# A helical minibinder against an Actinomycetota toxin

The target is a toxin from Actinomycetota, possibly a single domain of it: MELSEAPIWASARRHGVDDADIRHVLRNFFATADDRVDDDVTLFLGADRAGNLVEVGVLDTDEGPVIIHAMRGRIERFFPLRG

The starting design is a 94-residue minibinder: MMSKEEEAFEIMLNLYEKGKEILEEKSGEKFPENSEELSKFARAYLEALISYLETGDESLMEEVKEEAKEKGNDPVMKEIYNLFFKKFEEVKKQ

A model of the two together, with the target as the first chain:
């Protein structure tokens, strides 16, 4: 099952990233990180269709993955050794 | 001091930004297709660069080069691939 086809919740649209850009990131991500607050959330870093870096958050639920967060420009979480 | 993974990631992001600039300038109608290809290529390059920096093994980078050759003749993408591979040669000379 393709992650990029997961349902997109309203929370993921809050910062103005279009659905198609969200799905583009999930097809072409560079790195992942676990969310610090919620162990069931995985953060993905990739590019939208215009090449801008975007962070997408995916929640793992009993019914499958759900896209709950998307925002441009949040890359600090993907440098694990930046103290 | 940076880890080898962090070093590779910074190198890849710098190259990615340069590649994006080339796409914006030169791709025209092909921008969506080429943008998707750039992202896939950058991800594969990152994994190969990490492998090289951690182990000295070039085999993953060789696979990335072969896949780039198979993707055909788009001159804009060839320019970008050359930018990435030129950087890898510089990294090897350190």
């Amino acid at each position: 099952m393709e992650l990029s086809e997961a349902p997109i919740w309203a929370s993921a649209r809050r910062h103005g990233v279009d659905d198609a850009d969200i799905r583009h990131v999930l097809r072409n991500f560079f790195a992942t990180a676990d969310d610090r607050v919620d162990d069931d959330v995985t953060l993905f870093l990739g590019a939208d269709r215009a090449g801008n870096l975007v962070e997408v958050g995916v929640l793992d639920t009993d019914e499958g993955p759900v896209i709950i967060h998307a925002m441009r420009g949040r890359i600090e979480r993907f440098f694990p050794l930046r103290g | 001091m940076m880890s080898k993974e962090e070093e590779a990631f910074e190198i890849m992001l710098n190259l990615y930004e340069k590649g994006k600039e080339i796409l914006e300038e030169k791709s025209g109608e092909k921008f969506p297709e080429n943008s998707e290809e750039l992202s896939k290529f950058a991800r594969a390059y990152l994994e190969a660069l990490i492998s090289y920096l951690e182990t000295g093994d070039e085999s993953l980078m060789e696979e990335v080069k072969e896949e780039a050759k198979e993707k055909g003749n788009d001159p804009v993408m060839k320019e970008i691939y050359n930018l990435f591979f030129k950087k890898f040669e510089e990294v090897k000379k350190q």

## The site

The target offers a hydrophobic surface built from F30, A31, L45, A47 and L53 on its strands, together with F78 and F79. The R49–G51 loop borders one side and the C-terminal P80–R82 stretch another. The binder lays helix 1 across this surface, while helix 2 meets the target's N28–F30 and the loop.

Every structure and effect on binding described here is a computational prediction, not a measurement. Substitutions are always in the binder, and the residues they contact belong to the target.

## Around the target's F30 and F79

The first design is E17D+R43L+L46A. R43 packs against the target's F29 and hydrogen bonds to its backbone, while E17 and L46 only graze L53 and F30. It comes out behind the start in the prediction, with no reliable placement on the target. Leucine cannot make arginine's side-chain hydrogen bond, which may be part of the cost.

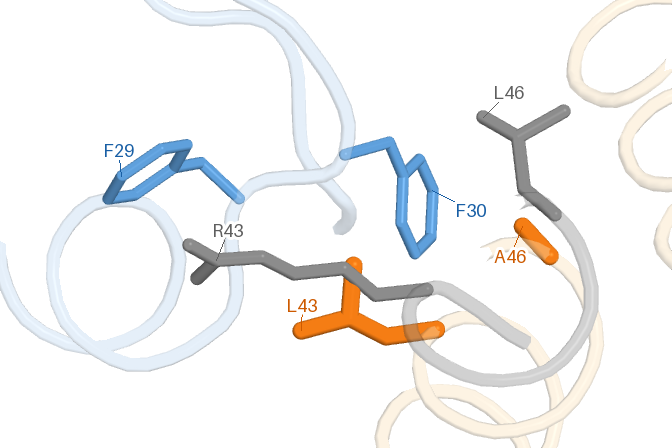
R43L and L46A near the target's F29 and F30, with old side chains gray, new ones orange and target residues blue. These views use one predicted model apiece and draw its polar contacts as dashes; the text goes by what most predictions agree on, which may be fewer bonds.

E6R+E10K+L13Q changes three residues that rest on the target's F79, with E6 also forming a salt bridge to R82. The predicted effect is negative, and the complex has no dependable pose. Replacing two acids with bases near an arginine probably hurts, as may a polar glutamine against an aromatic ring.

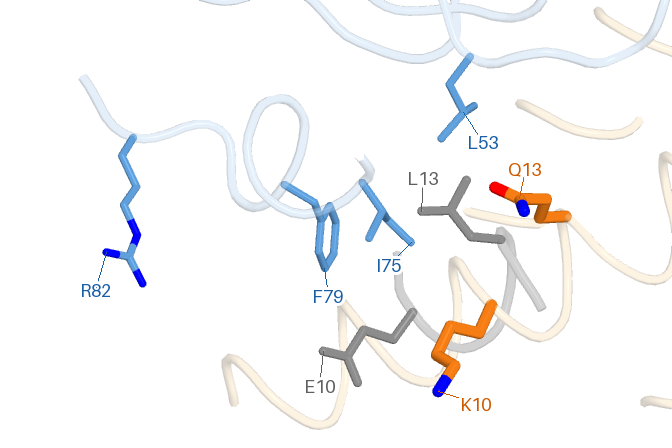
L13Q and E10K with the target's L53, I75, F79 and R82.

In M1S+E7K+F9L, only F9 starts with steady contacts, against the target's A31, L45, F78 and F79. Computed binding goes up sharply, and this becomes the running best. L9 keeps A31, L45 and F79, S1 brushes L81 and R82, and K7 has no steady partner. The binder's E6 now packs on L81 and hydrogen bonds to its backbone. A smaller residue at 9 may let the helix settle closer, though the three substitutions are not separated.

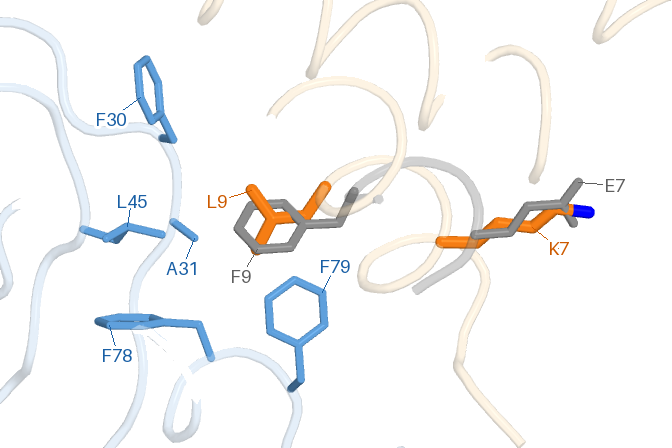
F9L and E7K with the target's F30, A31, L45, F78 and F79.

Building on that, S1H+L13R+R43M alters the lightly engaged S1, the R43 that touches the target's F29 and F30, and L13, which sits among F30, L45, L53 and F79. It is predicted to be severely damaging, and no trustworthy pose emerges. A charge in that hydrophobic cluster is the likeliest problem.

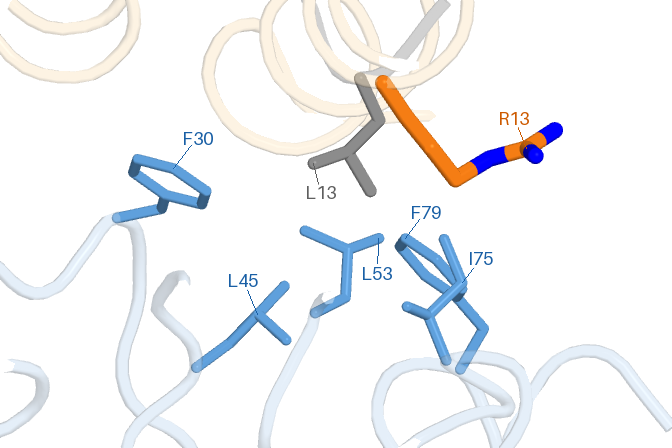
L13R among the target's F30, L45, L53, I75 and F79.

Next comes E6Q+M12E+R43E. E6 lies along the target's F79–L81 and hydrogen bonds to the backbone of L81 and R82, M12 covers F30, and R43 touches F29 and F30. The design falls far behind the running best in the prediction and has no convincing placement. Two carboxylates beside F30 would be costly to shield from water, and position 6 loses its charge too.

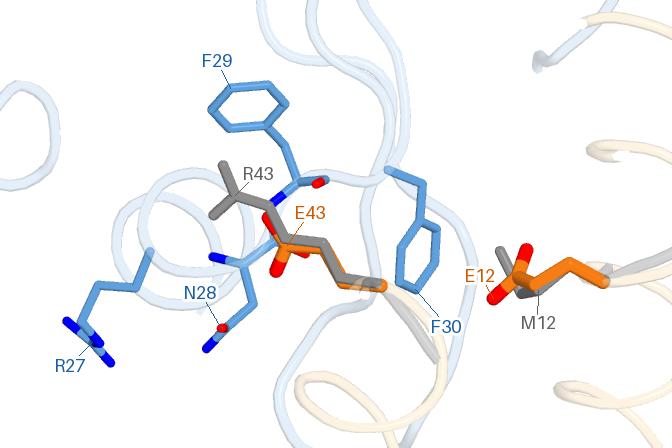
R43E and M12E, laid onto the earlier design's pose, beside the target's R27–F30.

## The R49–G51 loop and its neighbours

Y16F+E24A+A42L removes the hydroxyl from Y16, which packs against the target's F30, A47, G51 and L53. A42 faces F30, and E24 has no steady contact. The modelled interaction gets weaker. F16 retains only A47 and L53, while L42 still meets F30. The binder's K20 swaps a hydrogen bond to N52 for one to the G51 backbone. Thinner packing at 16 or extra bulk at 42 could be responsible.

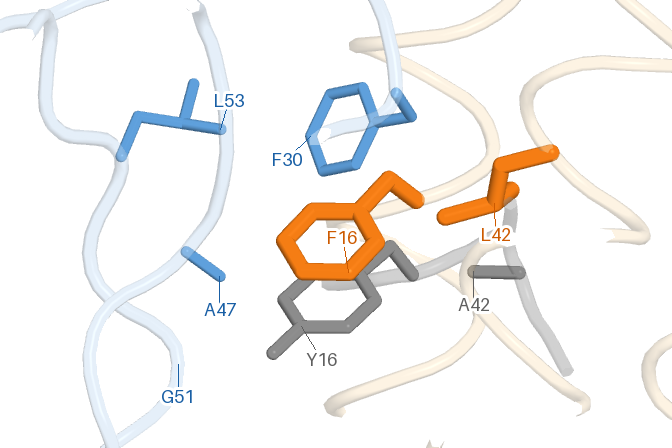
Y16F and A42L with the target's F30, A47, G51 and L53.

S27A+P32E+S35L changes two residues without steady contacts, plus S35, which skims the target's D48–G51. This design comes out ahead in the prediction and becomes the running best, so its substitutions join the three already carried forward. L35 packs against R49 and G51, while A27 and E32 still have no steady partner. Leucine plausibly covers loop surface that serine hardly reaches, although the other two could help by stabilizing the binder's helices.

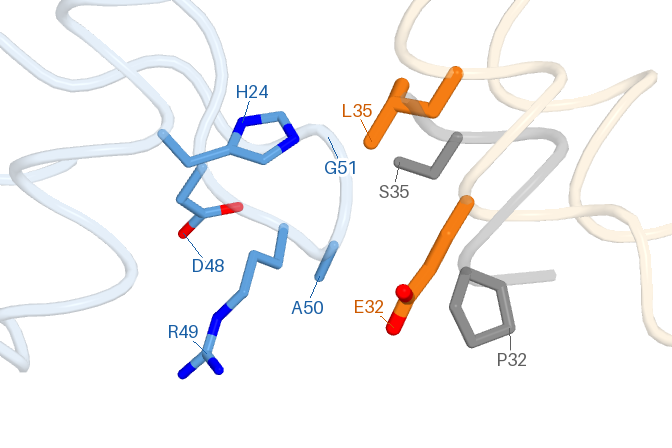
S35L and P32E with the target's H24 and D48–G51.

## Along the hydrophobic surface

In S1M+L9Q+I11L, the main contact residue is L9, now against the target's A31, F78 and F79. S1 grazes L81 and R82, and I11 has no steady contact. Computed binding goes down. Q9 leaves the hydrophobic patch for L81, and the binder's M2 and E10 lose F79, while E6 loses its hydrogen bond to L81. A new salt bridge from the binder's E5 to R82 does not make up the difference. The patch seems poorly suited to a polar amide.

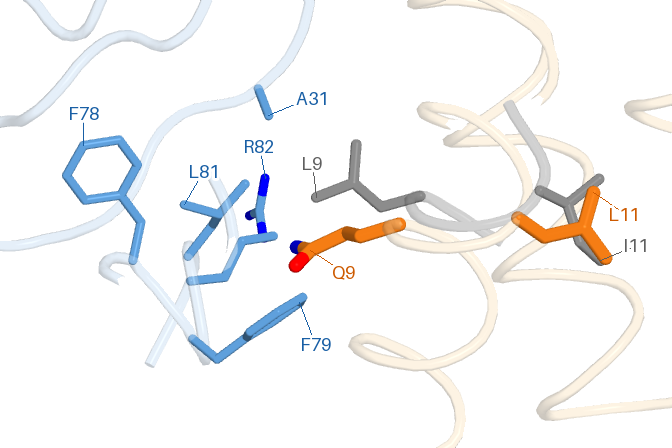
L9Q and I11L with the target's A31, F78, F79, L81 and R82.

L13M+Y16A+F31L takes on L13 in its hydrophobic cluster, the binder's F31 against the target's A50, and Y16, which here packs on F30, G51 and L53 and hydrogen bonds to the G51 backbone. The predicted effect is strongly negative, with no credible pose. Alanine removes both the ring and the hydroxyl at 16, probably the largest loss of the three.

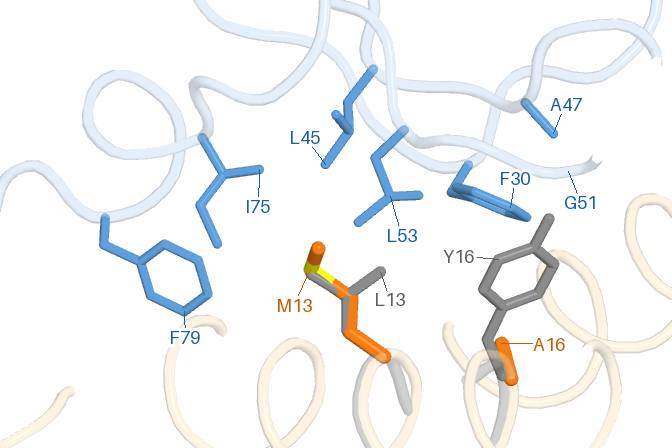
L13M and Y16A, laid onto the earlier design's pose, with the target's F30, L45, G51, L53 and F79.

E6K+E24L+S39A reverses the charge at E6, the residue holding the target's L81 and R82 backbone. E24 only brushes A50, and S39 rests on N28. The modelled interaction gets much weaker. K6 packs along F78–P80 without those hydrogen bonds, A39 gives up N28, and L24 has no steady contact. Lysine cannot accept hydrogen bonds from backbone amides as a carboxylate can, which likely matters here.

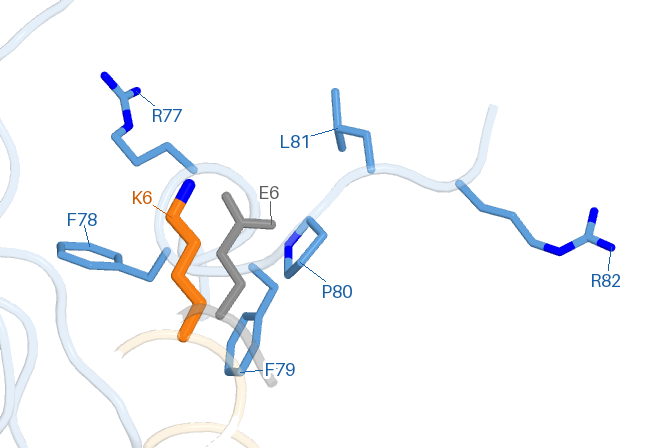
E6K beside the target's R77–R82.

E6V+M12W+L13Y puts valine in place of that same glutamate and aromatic rings in place of M12, on the target's F30, and L13, among F30, L45, L53 and F79. The design trails the running best in the prediction. V6 keeps only F79, W12 touches F30 and L53, and Y13 gains I75 but leaves F30 and L45. The binder's Y16 also loses F30 and its F31 loses A50, suggesting that the larger rings displace their neighbours.

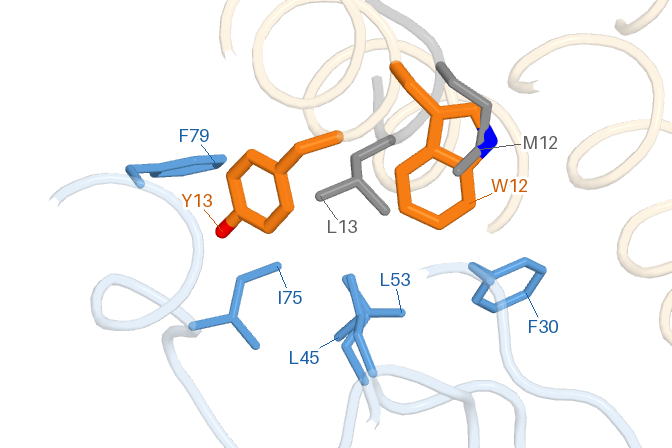
L13Y and M12W with the target's F30, L45, L53, I75 and F79.

With M2F+E17R+A42Y, the residues replaced are M2, lying on the target's F79 and R82, E17, with no steady partner, and A42, against F30. Computed binding drops steeply, and the binder finds no reliable position. A tyrosine may be too large for the space alanine occupies, though either of the other substitutions could contribute.

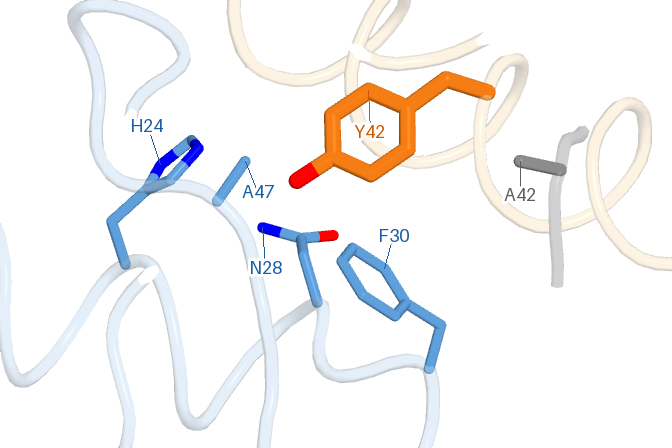
A42Y with the target's H24, N28, F30 and A47.

## Helix 2 and the F79 end of helix 1

L35I+A42F+L46N stays within helix 2, where L35 covers the target's R49 and G51, A42 meets F30, and L46 grazes it. It is predicted to be highly damaging. I35 keeps only G51, while F42 and N46 touch F30 much as their predecessors do. Farther away, the binder's M2 and E6 lose F79, and E6 loses its hydrogen bond to L81. Bulk at 42 may shift the whole binder, consistent with leucine and tyrosine there also appearing in designs that fall behind.

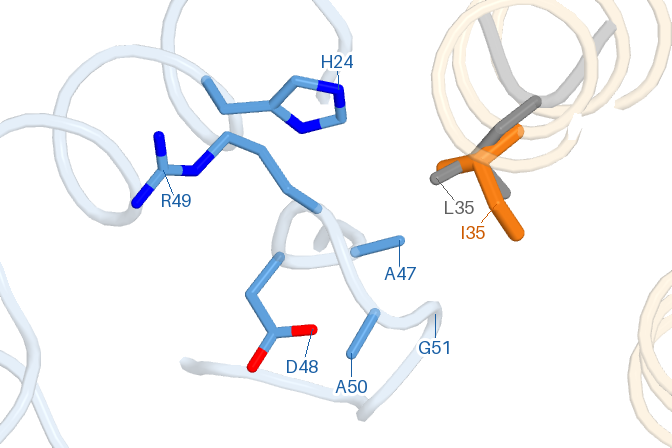
L35I with the target's H24 and A47–G51.

E6D+L9I+E10M alters E6 on the target's F79–R82 stretch, L9 on A31, F78 and F79, and E10, which now both packs on F79 and forms a salt bridge with R82. The prediction puts it far behind. D6 touches only P80, I9 just skims the two phenylalanines, and M10 keeps F79 without the salt bridge. Aspartate is probably too short to reach the backbone, and isoleucine's branching may fit the patch less well than leucine's.

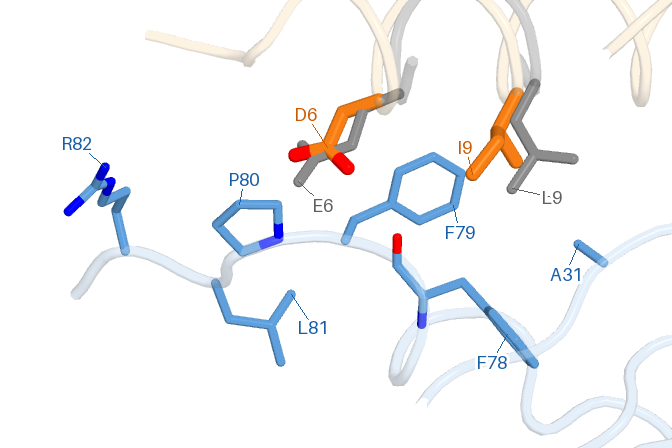
E6D and L9I with the target's A31 and F78–R82.

L9F+E10K+R43Y restores the original phenylalanine in place of L9, on the target's A31, F78 and F79. It also replaces E10, on F79 and R82, and R43, on F29 and F30. The modelled interaction weakens greatly. F9 spreads over F30, A31, L45, I75 and F79, but the binder's M2 and L13 lose F79. K10 only brushes I75, and Y43 keeps F30 alone. The ring may crowd its neighbours, while lysine forfeits the pairing with R82.

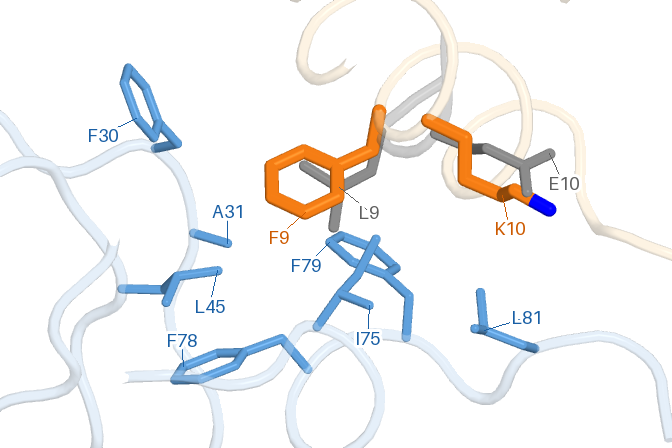
L9F and E10K with the target's F30, A31, L45, I75, F78, F79 and L81.

In E6Q+Y16K+S39R, E6 and Y16 both start with hydrogen bonds to the target's backbone, at L81 and R82 and at G51 respectively, and S39 touches N28. The predicted effect is heavily negative, and no dependable pose is found. Lysine brings a charge to the F30 and L53 surface that tyrosine covers, and glutamine is probably a poorer acceptor than glutamate.

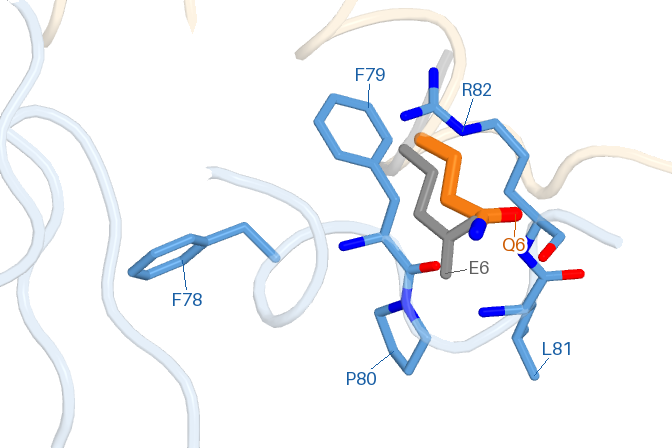
E6Q, laid onto the earlier design's pose, beside the target's F78–R82.

E10A+L13I+E17M changes E10, on the target's F79 and R82, L13, in the hydrophobic cluster, and the unengaged E17. Computed binding goes down by a wide margin. A10 keeps F79 but cannot form the salt bridge, I13 touches F79 alone, and M17 picks up L53. Position 13 appears to need leucine's shape as well as its hydrophobicity, although the lost salt bridge may share the cost.

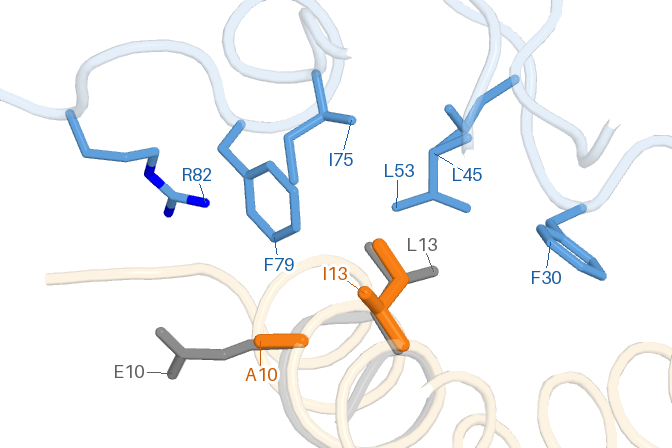
L13I and E10A with the target's F30, L45, L53, I75, F79 and R82.

## What the target wants

The best design overall carries M1S+E7K+F9L and S27A+P32E+S35L, has a confidently modelled interface, and comes out far ahead of the start in the prediction: SMSKEEKALEIMLNLYEKGKEILEEKAGEKFEENLEELSKFARAYLEALISYLETGDESLMEEVKEEAKEKGNDPVMKEIYNLFFKKFEEVKKQ

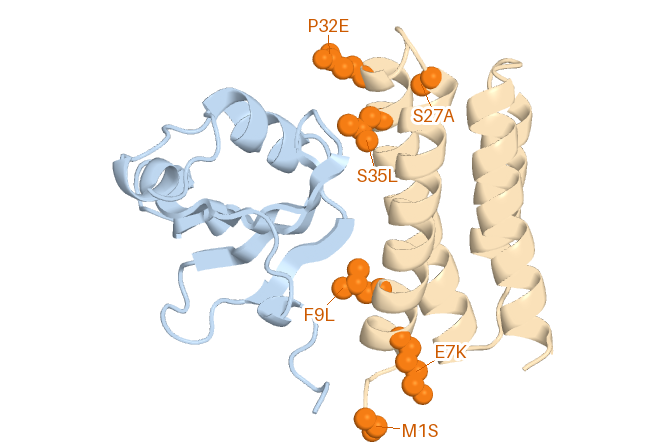
The whole final complex, with the target pale blue, the binder pale orange and side chains that differ from the start as orange spheres.

Because substitutions always come in groups, the preferences at single positions are inferences. The predictions favor leucines at binder positions 9 and 13, between them covering the target's F30, A31, L45, L53, F78 and F79, with M12 on F30 and M2 on F79. They favor glutamate at 6 to reach the L81 and R82 backbone, and at 10 to pair with R82. At the R49–G51 loop they favor Y16, with both ring and hydroxyl, and leucine at 35. Beside the target's F29 and F30 they favor a small alanine at 42 and arginine at 43.

The predictions argue against charged or polar side chains on the hydrophobic surface, basic residues at 6 and 10, and larger side chains at 9, 13 or 42. Even conservative swaps, such as leucine to isoleucine or glutamate to aspartate, lose modelled contacts, so length and branching seem to matter as much as chemical class.